# Nanobody replacements against a YbjN domain-containing protein from Niveibacterium

Target sequence: MMSTGYFAREAVTRDTLYEVLDAALMEVEVDGDGDVLVREGIVCYVLLPEPEHDRITLAAQYSFMDDVPHLARLECANRINQEYVLVRAAIDERGKLRFSYHLLLAGGITARQIALSVKRFCAICPQAVAEHAAGLLE

Starting nanobody, numbered sequentially along the chain: QVQLQESGGGLVQPGGSLRLSCAASGSLSRFFAMGWYRQPPGKQREWVATITDDGTIKYADSVKGRFAISRDNAKNTVYLQMNDLKPEDTAVYYCNADKFFLHSWGQGTQVTVSS

In silico complex, binder last:
Amino acid sequence: MMSTGYFAREAVTRDTLYEVLDAALMEVEVDGDGDVLVREGIVCYVLLPEPEHDRITLAAQYSFMDDVPHLARLECANRINQEYVLVRAAIDERGKLRFSYHLLLAGGITARQIALSVKRFCAICPQAVAEHAAGLLE
Amino acid sequence: QVQLQESGGGLVQPGGSLRLSCAASGSLSRFFAMGWYRQPPGKQREWVATITDDGTIKYADSVKGRFAISRDNAKNTVYLQMNDLKPEDTAVYYCNADKFFLHSWGQGTQVTVSS
């Protein structure tokens, strides 16, 4: 039986995330930790942080070429954050460009909001790197 | 969701050594980074050492040359070898695992360096 399209916070699980994204005809997978991801031009993780259970976190990453200095990586992330509203870019402990976006679960969420948010995130990240990281990424 | 449990803390005199262990309930190879943090008495938690999934190791300046982080994926365990311990190393030491900003923390183990 397919989901009705609305979920109270408590009803959002990794299984419901899988079902929603699969019904939206995305290439959805579950990794070895049980985390949901989609392949929609990029690899996007669709995470449900516990014990908080207060949000869905969308996450993706890109690797810089080894010779890109740390300051240039930070400047790249800063420019992306200045230009794009629906993503947050950061340089992680490994020196990678990490994107995130969070969907609050308070008040519930619809299957449509989940699927559209994942599609938009997967479109924004490649656009941001094409514009601000050209020639810097592996 | 992984569970982390630290062990190996204790009381040691200055100049001494301890080896901390962090046992994980699942595979370490799936985390982007594993690390150690510490919280000295009355202070905020501070970073100590990180080992990444590609094998890169980084240390805080205060412990460089004295501490060594390593991991054993077969045992799902991360280690912190602490040598030449000083009173300022006194703290609760926490193991940390990171995947996409989702940090898992252990309960902590007390290290006390005192005469």
């Amino acid at each position: 039986m397919m989901s009705t399209g609305y979920f109270a916070r408590e009803a959002v699980t990794r299984d419901t995330l899988y079902e929603v994204l699969d019904a939206a005809l995305m290439e959805v997978e579950v990794d070895g930790d049980g985390d949901v991801l989609v392949r929609e031009g990029i690899v996007c993780y669709v995470l449900l942080p516990e014990p908080e259970h207060d949000r869905i976190t969308l996450a993706a990453q890109y690797s810089f070429m080894d010779d890109v200095p740390h300051l240039a990586r930070l400047e790249c992330a800063n420019r992306i954050n200045q230009e794009y509203v629906l993503v947050r870019a950061a340089i992680d402990e490994r020196g990678k460009l990490r994107f995130s976006y969070h969907l609050l679960l308070a008040g519930g969420i619809t299957a449509r909001q989940i699927a559209l948010s994942v599609k938009r995130f997967c479109a924004i990240c490649p656009q941001a790197v094409a514009e601000h990281a050209a020639g810097l990424l592996e | 969701q992984v569970q982390l449990q630290e062990s190996g803390g204790g009381l040691v005199q200055p100049g001494g050594s301890l080896r901390l262990s962090c046992a994980a309930s699942g595979s370490l190879s799936r985390f982007f980074a594993m690390g150690w943090y510490r919280q000295p008495p009355g202070k905020q938690r501070e970073w100590v050492a990180t080992i990444t999934d590609d094998g890169t190791i980084k240390y805080a300046d205060s412990v460089k040359g004295r501490f060594a982080i390593s991991r054993d994926n077969a045992k799902n365990t991360v280690y912190l070898q602490m040598n030449d311990l000083k009173p300022e190393d006194t703290a609760v030491y926490y193991c940390n695992a990171d995947k996409f900003f989702l940090h898992s923390w252990g309960q902590g183990t007390q290290v006390t360096v005192s005469s």

All structures and binding outcomes described here were computed, not measured.

## Lys99Ala, Phe100Met, Phe101Lys and Leu102Ala

These replacements in the binder's CDR3 lowered predicted binding relative to the parent, the best design so far, which here was the starting nanobody. Lys99 had formed salt bridges with the target's Asp31, Asp33 and Asp35. Phe100 had lain against target Tyr45, Leu47, Ala59, Ala60, Gln61 and Arg98, Phe101 against Ala90 and Arg98, and Leu102 against Leu47 and Pro49. The mutant could not be docked reliably, perhaps because it gave up both the charge pairing and much of the hydrophobic surface. The parent was kept.

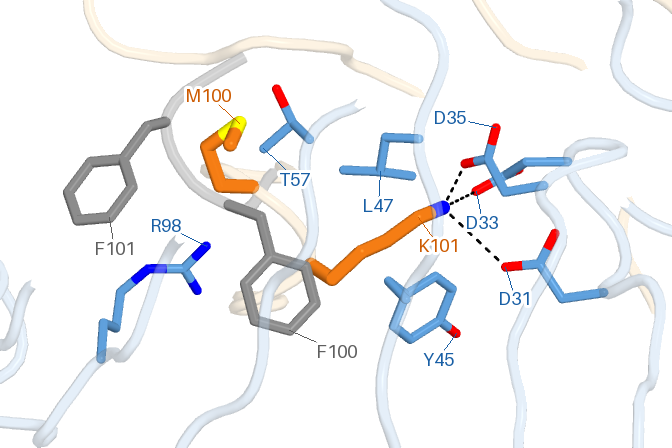
Phe100Met and Phe101Lys with target Asp31, Asp33, Asp35, Tyr45, Leu47 and Arg98; old side chains are gray, new ones orange and target residues blue. In every panel, a dashed line is a polar contact in that particular model; the text goes by what most predictions agree on, which may be fewer bonds.

## Phe101Gly and Leu102Ile

Against the parent, this mutant was predicted to bind better. Gly101 only grazed the target's Arg98, while Ile102 preserved the hydrophobic contact with target Leu47 and Pro49. Binder Asp53 settled against target Arg94, and binder Asp98 lost its salt bridge to Arg98. The ring at 101 was apparently dispensable, though the contacts did not clearly explain the gain. Both replacements were carried forward.

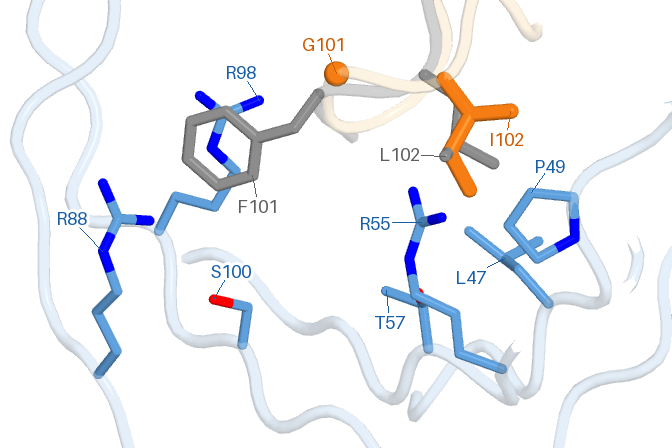
Leu102Ile and Phe101Gly with target Leu47, Pro49 and Arg98.

## Thr52Ser and Asp54Gln

This pair in CDR2 compromised predicted affinity. Thr52 had rested against the target's Arg94 and Asp54 had brushed it, but neither new residue held a lasting contact. Serine lacks threonine's methyl group, and glutamine lacks aspartate's charge, so either could have loosened the hold on that arginine. The parent stayed.

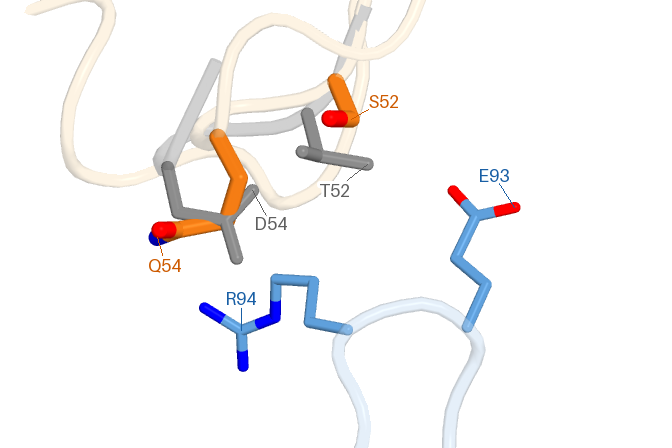
Thr52Ser and Asp54Gln with target Glu93 and Arg94.

## Asp53Ser and Ile102Met

With these replacements, the binder's computed affinity fell. Met102 reached the target's Leu47 and Pro49 just as isoleucine had. Ser53, however, lost both the salt bridge and the packing that aspartate had made with target Arg94, which made the missing charge the likelier cause. Neither was kept.

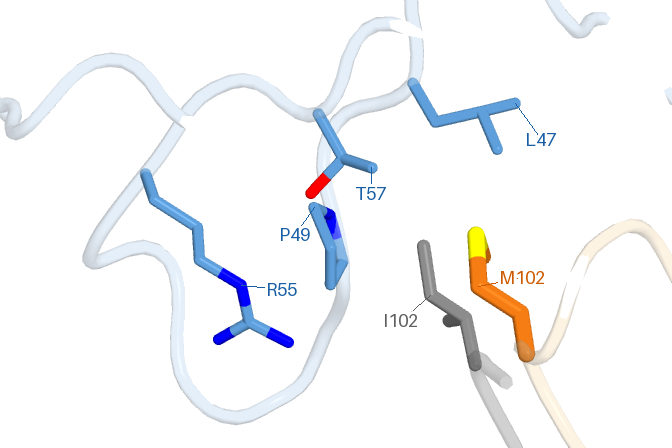
Ile102Met with target Leu47, Pro49, Arg55 and Thr57.

## Phe100Tyr and Gly101Ala

This mutant's predicted grip was looser than the parent's. Tyr100 retained the target's Tyr45, Ala59, Ala60 and Gln61 but lost Leu47 and Arg98. Ala101, like glycine, only skimmed Arg98. The added hydroxyl may have shifted the ring in a close-fitting site, and a new hydrogen bond from binder Gln1 to the backbone of target Leu48 did not compensate. The parent was retained.

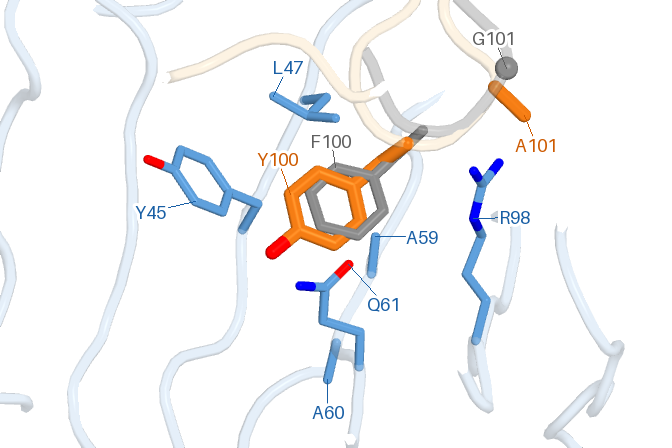
Phe100Tyr and Gly101Ala with target Tyr45, Leu47, Ala59, Ala60, Gln61 and Arg98.

## Asp54Glu and Lys58Phe

These CDR2 replacements left predicted binding about level with the parent. The longer Glu54 reached a salt bridge with the target's Lys96, while Phe58, like lysine, hardly met target Glu93. Binder Asp98 regained its bridge to target Arg98, but binder Asp53 lost its packing against Arg94. The extra ion pairs brought no net benefit, and the parent stood.

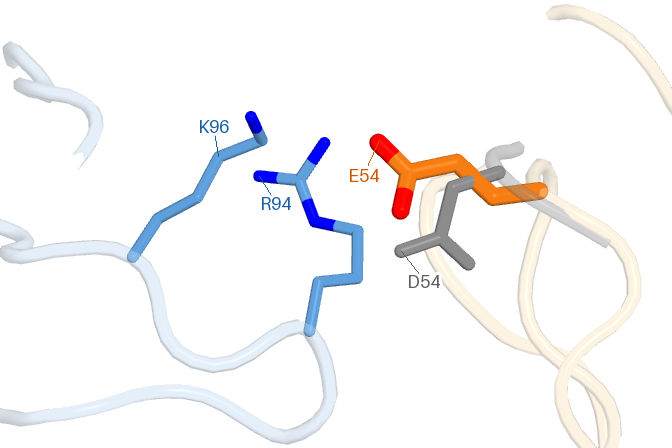
Asp54Glu with target Arg94 and Lys96.

## Ser27Phe, Phe32Tyr, Asp54Glu and Phe100Glu

Compared with the parent, this mutant was modelled to bind worse, and its placement was uncertain. Binder Ser27 and Asp54 had been marginal contacts, whereas Phe32 had leaned on the target's Asp92, Arg94 and Arg98. My main suspect was Glu100, since a carboxylate is costly to bury beside target Leu47 and Ala59, but it was not tested alone. All were discarded.

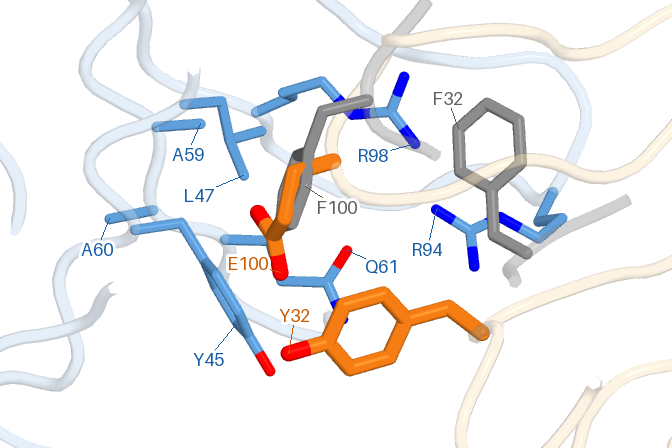
Phe100Glu and Phe32Tyr with target Tyr45, Leu47, Ala59, Gln61, Arg94 and Arg98.

## Phe32Tyr and Phe100Thr

Together these severely compromised predicted affinity, and no dependable complex emerged. Threonine was probably too small and polar to cover the target strands from Tyr45 to Arg98 as Phe100 had. The hydroxyl of Tyr32, near target Asp92 and Arg94, may also have contributed. The parent was unchanged.

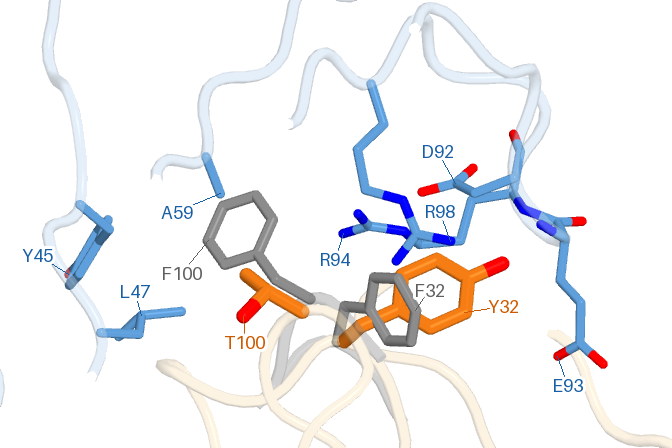
Phe100Thr and Phe32Tyr, laid onto the parent's pose, with target Tyr45, Leu47, Asp92, Arg94 and Arg98.

## Ser27Gly and Thr50Ile

The binder's computed affinity held roughly steady with this pair. Gly27 gave up a faint contact with the target's Asp33, and Ile50 pressed against target Glu93, which threonine had only brushed. Binder Asp53 again lost its packing against target Arg94. These small changes may have cancelled, and neither replacement was adopted.

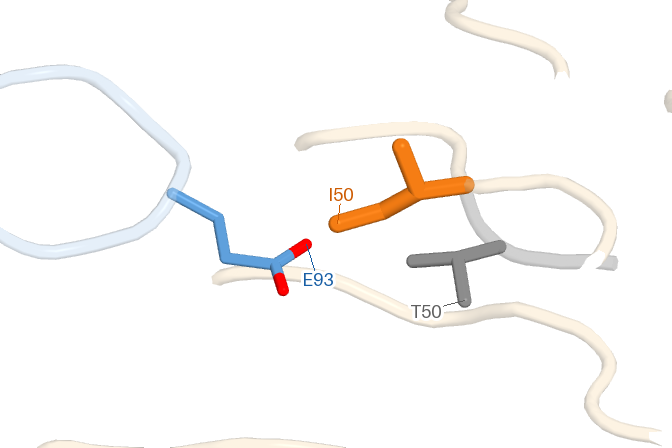
Thr50Ile with target Glu93.

## Arg30Tyr and Thr52Ile

This mutant's predicted grip was tighter than before. In CDR1, Tyr30 covered the target's Asp31, Gly32 and Asp33 as arginine had, exchanging a salt bridge with Asp31 for a hydrogen bond to the Gly32 backbone. Ile52 stayed against target Arg94, plausibly offering more nonpolar surface to its aliphatic stem. Binder Gln1 also gained hydrogen bonds to target Asp35 and the Glu50 backbone. The credit could not be divided, and this mutant became the parent.

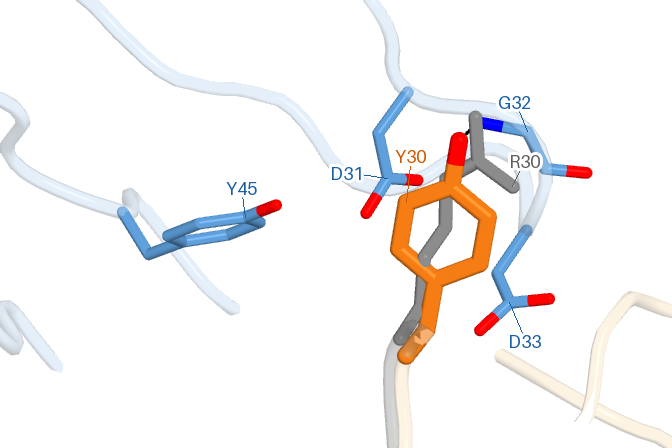
Arg30Tyr with target Asp31, Gly32, Asp33 and Tyr45.

## Phe32His and Lys58Phe

These replacements raised predicted binding over the parent. His32 still lay against the target's Arg94 and added hydrogen bonds to Arg94 and Arg98, which a phenyl ring cannot make. Binder Gln1 and Phe100 lost backbone hydrogen bonds to target Asp35 and Arg98, respectively. Phe58 scarcely reached target Glu93 and had appeared earlier in a neutral pair, so histidine was the more likely contributor. Both were kept.

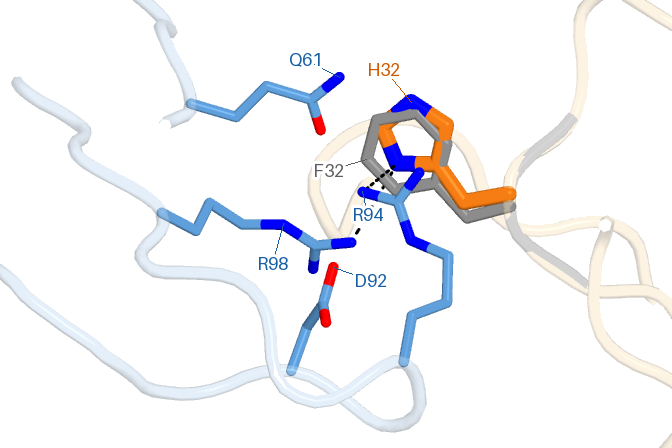
Phe32His with target Gln61, Asp92, Arg94 and Arg98.

## Asp53Asn and Phe100Thr

Against the parent, this mutant was predicted to bind far worse, with no trustworthy docking. Asparagine preserved the shape of Asp53 but not the charge that paired with the target's Arg94, while threonine removed the ring seated by target Tyr45 and Leu47. Either loss could have been damaging, and the parent remained.

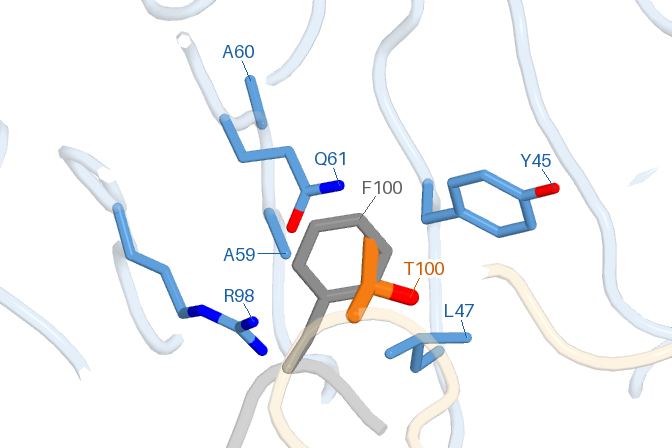
Phe100Thr with target Tyr45, Leu47, Ala59, Ala60, Gln61 and Arg98.

## Asp54Glu and Ile57Thr

This pair essentially spared predicted affinity. Neither CDR2 position engaged the target consistently before or after, which probably explained the indifference. Binder Asp53 lost its packing against target Arg94 at no evident cost. The parent was kept.

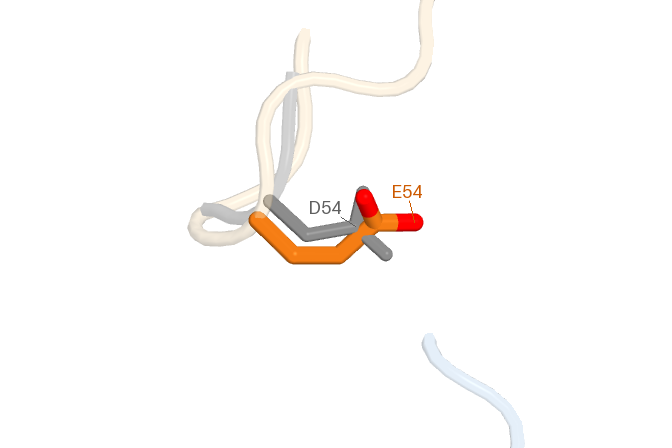
Asp54Glu, with no target residue close enough to be drawn.

## Leu28Ile, Asp54Glu, Ile57Thr and Lys99Arg

With these replacements, the binder's computed affinity rose. Positions 28, 54 and 57 stayed clear of the target. Lys99 had bridged target Asp31, Asp33 and Asp35 and touched Tyr45, whereas Arg99 paired only with Asp35. Binder Tyr30 shifted from target Asp31 and Gly32 to lie against Asp35 and hydrogen-bond to it, and binder Ile52 picked up target Glu93.

Asp54Glu and Ile57Thr had just been neutral on the same parent, which pointed to Arg99 or Ile28. The guanidinium may have organized a better fit around Asp35, though an indirect effect of Ile28 on CDR1 was also possible. All four were carried forward.

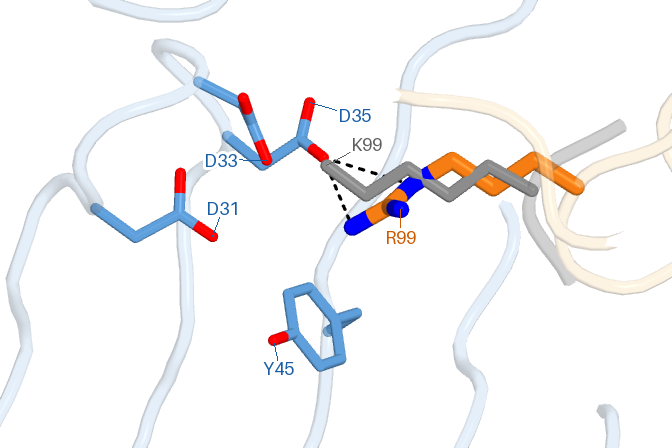
Lys99Arg with target Asp31, Asp33, Asp35 and Tyr45.

## His32Val and Arg99Asn

This mutant's predicted grip was far looser than the parent's, and its position on the target was unresolved. Valine could not reproduce the hydrogen bond from His32 to target Arg94, and short, neutral asparagine could not form the salt bridge to target Asp35. Losing both polar anchors probably accounted for the drop. Neither was kept.

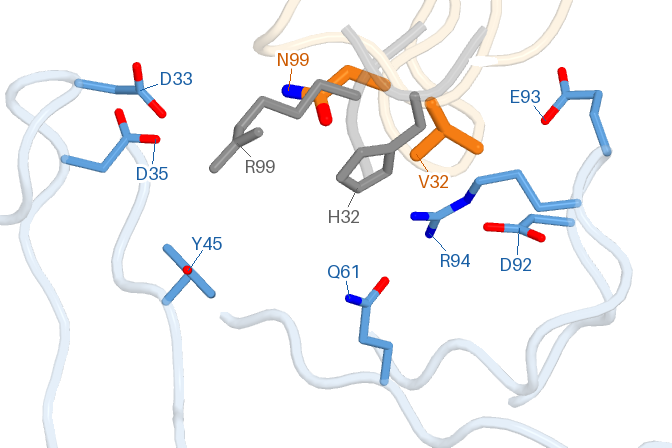
Arg99Asn and His32Val, laid onto the parent's pose, with target Asp33, Asp35, Asp92 and Arg94.

## Ile52Glu, Asp53Met, Asp98Val and Arg99Tyr

These replacements sent predicted binding far below the parent's, leaving no credible binding mode. They removed the salt bridges from binder Asp53, Asp98 and Arg99 to target Arg94, Arg98 and Asp35, respectively. Val98 would have relieved a like-charge encounter with target Glu93, but Glu52 probably introduced another where isoleucine had packed. The parent stayed.

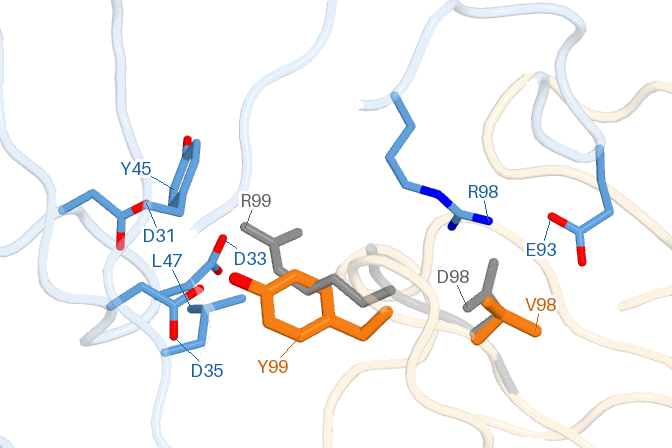
Arg99Tyr and Asp98Val, laid onto the parent's pose, with target Asp35, Tyr45, Glu93 and Arg98.

## Ala33Phe, Phe58Tyr, Arg99Phe and Phe100Val

Relative to the parent, this mutant was modelled to bind much worse and could not be placed with confidence. Binder Ala33 already sat against target Glu93, so a ring there may have been crowded, while position 58 had been peripheral. Phe99 had no charge for target Asp35, and Val100, though hydrophobic, presumably underfilled phenylalanine's site. All were dropped.

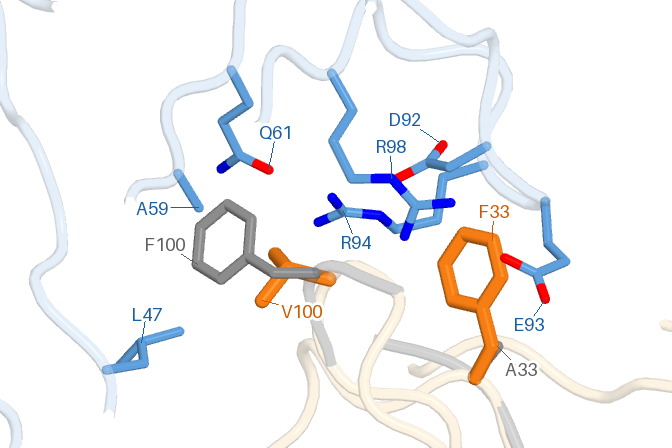
Phe100Val and Ala33Phe, laid onto the parent's pose, with target Leu47, Ala59, Gln61, Glu93 and Arg98.

## Tyr30Ile and His32Phe

This CDR1 pair sharply compromised predicted affinity, and the modelled complex became unreliable. Neither new side chain could make the hydrogen bonds that Tyr30 and His32 had made to the target's Asp35 and Arg94. Earlier parents had tolerated Phe32, so suspicion fell on Ile30 or on the combined loss. The parent was retained.

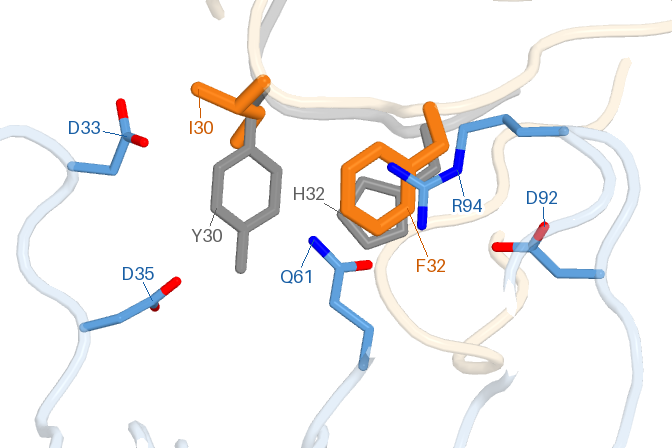
His32Phe and Tyr30Ile, laid onto the parent's pose, with target Asp33, Asp35, Asp92 and Arg94.

## The resulting design

The best design carried Leu28Ile, Arg30Tyr, Phe32His, Thr52Ile, Asp54Glu, Ile57Thr, Lys58Phe, Lys99Arg, Phe101Gly and Leu102Ile. It was predicted to bind far better than the starting nanobody, with a confidently modelled interface.

Final sequence: QVQLQESGGGLVQPGGSLRLSCAASGSISYFHAMGWYRQPPGKQREWVATIIDEGTTFYADSVKGRFAISRDNAKNTVYLQMNDLKPEDTAVYYCNADRFGIHSWGQGTQVTVSS

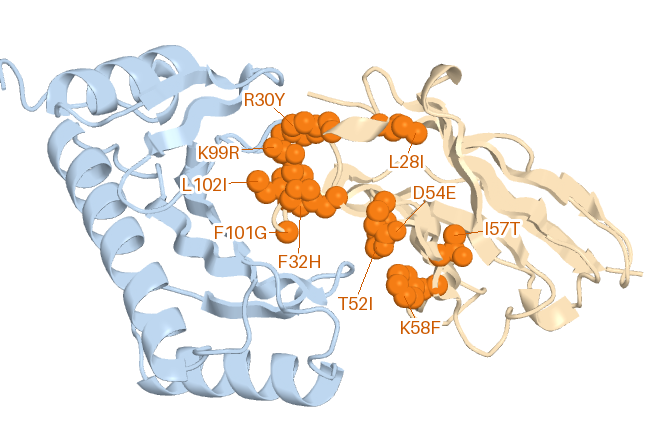
The final complex, with the target pale blue, the binder pale orange and side chains that differ from the start as orange spheres.

## What the target wanted from a binder

The predictions favored a hydrophobic CDR3 core flanked by matched polar contacts. Binder Phe100 covered the target strands around Tyr45, Leu47 and Ala59, and every mutant that replaced it fared worse, even with tyrosine, although always alongside other replacements. Beside it, the models favored Gly101 together with a branched aliphatic Ile102 against target Leu47, Pro49 and Thr57.

On one flank, the target's aspartates suited a positive side chain at binder position 99, arginine in the best design, and a hydrogen-bonding Tyr30. On the other, target Arg94 suited an acidic Asp53, a polar ring at His32 and nonpolar packing from Ile52, while binder Asp98 paired with target Arg98. Binder positions 54, 57 and 58 seemed to matter little.

The predictions argued against shrinking or adding polarity to Phe100, neutralizing positions 53 or 99, and stripping the hydrogen-bonding groups from positions 30 and 32 together.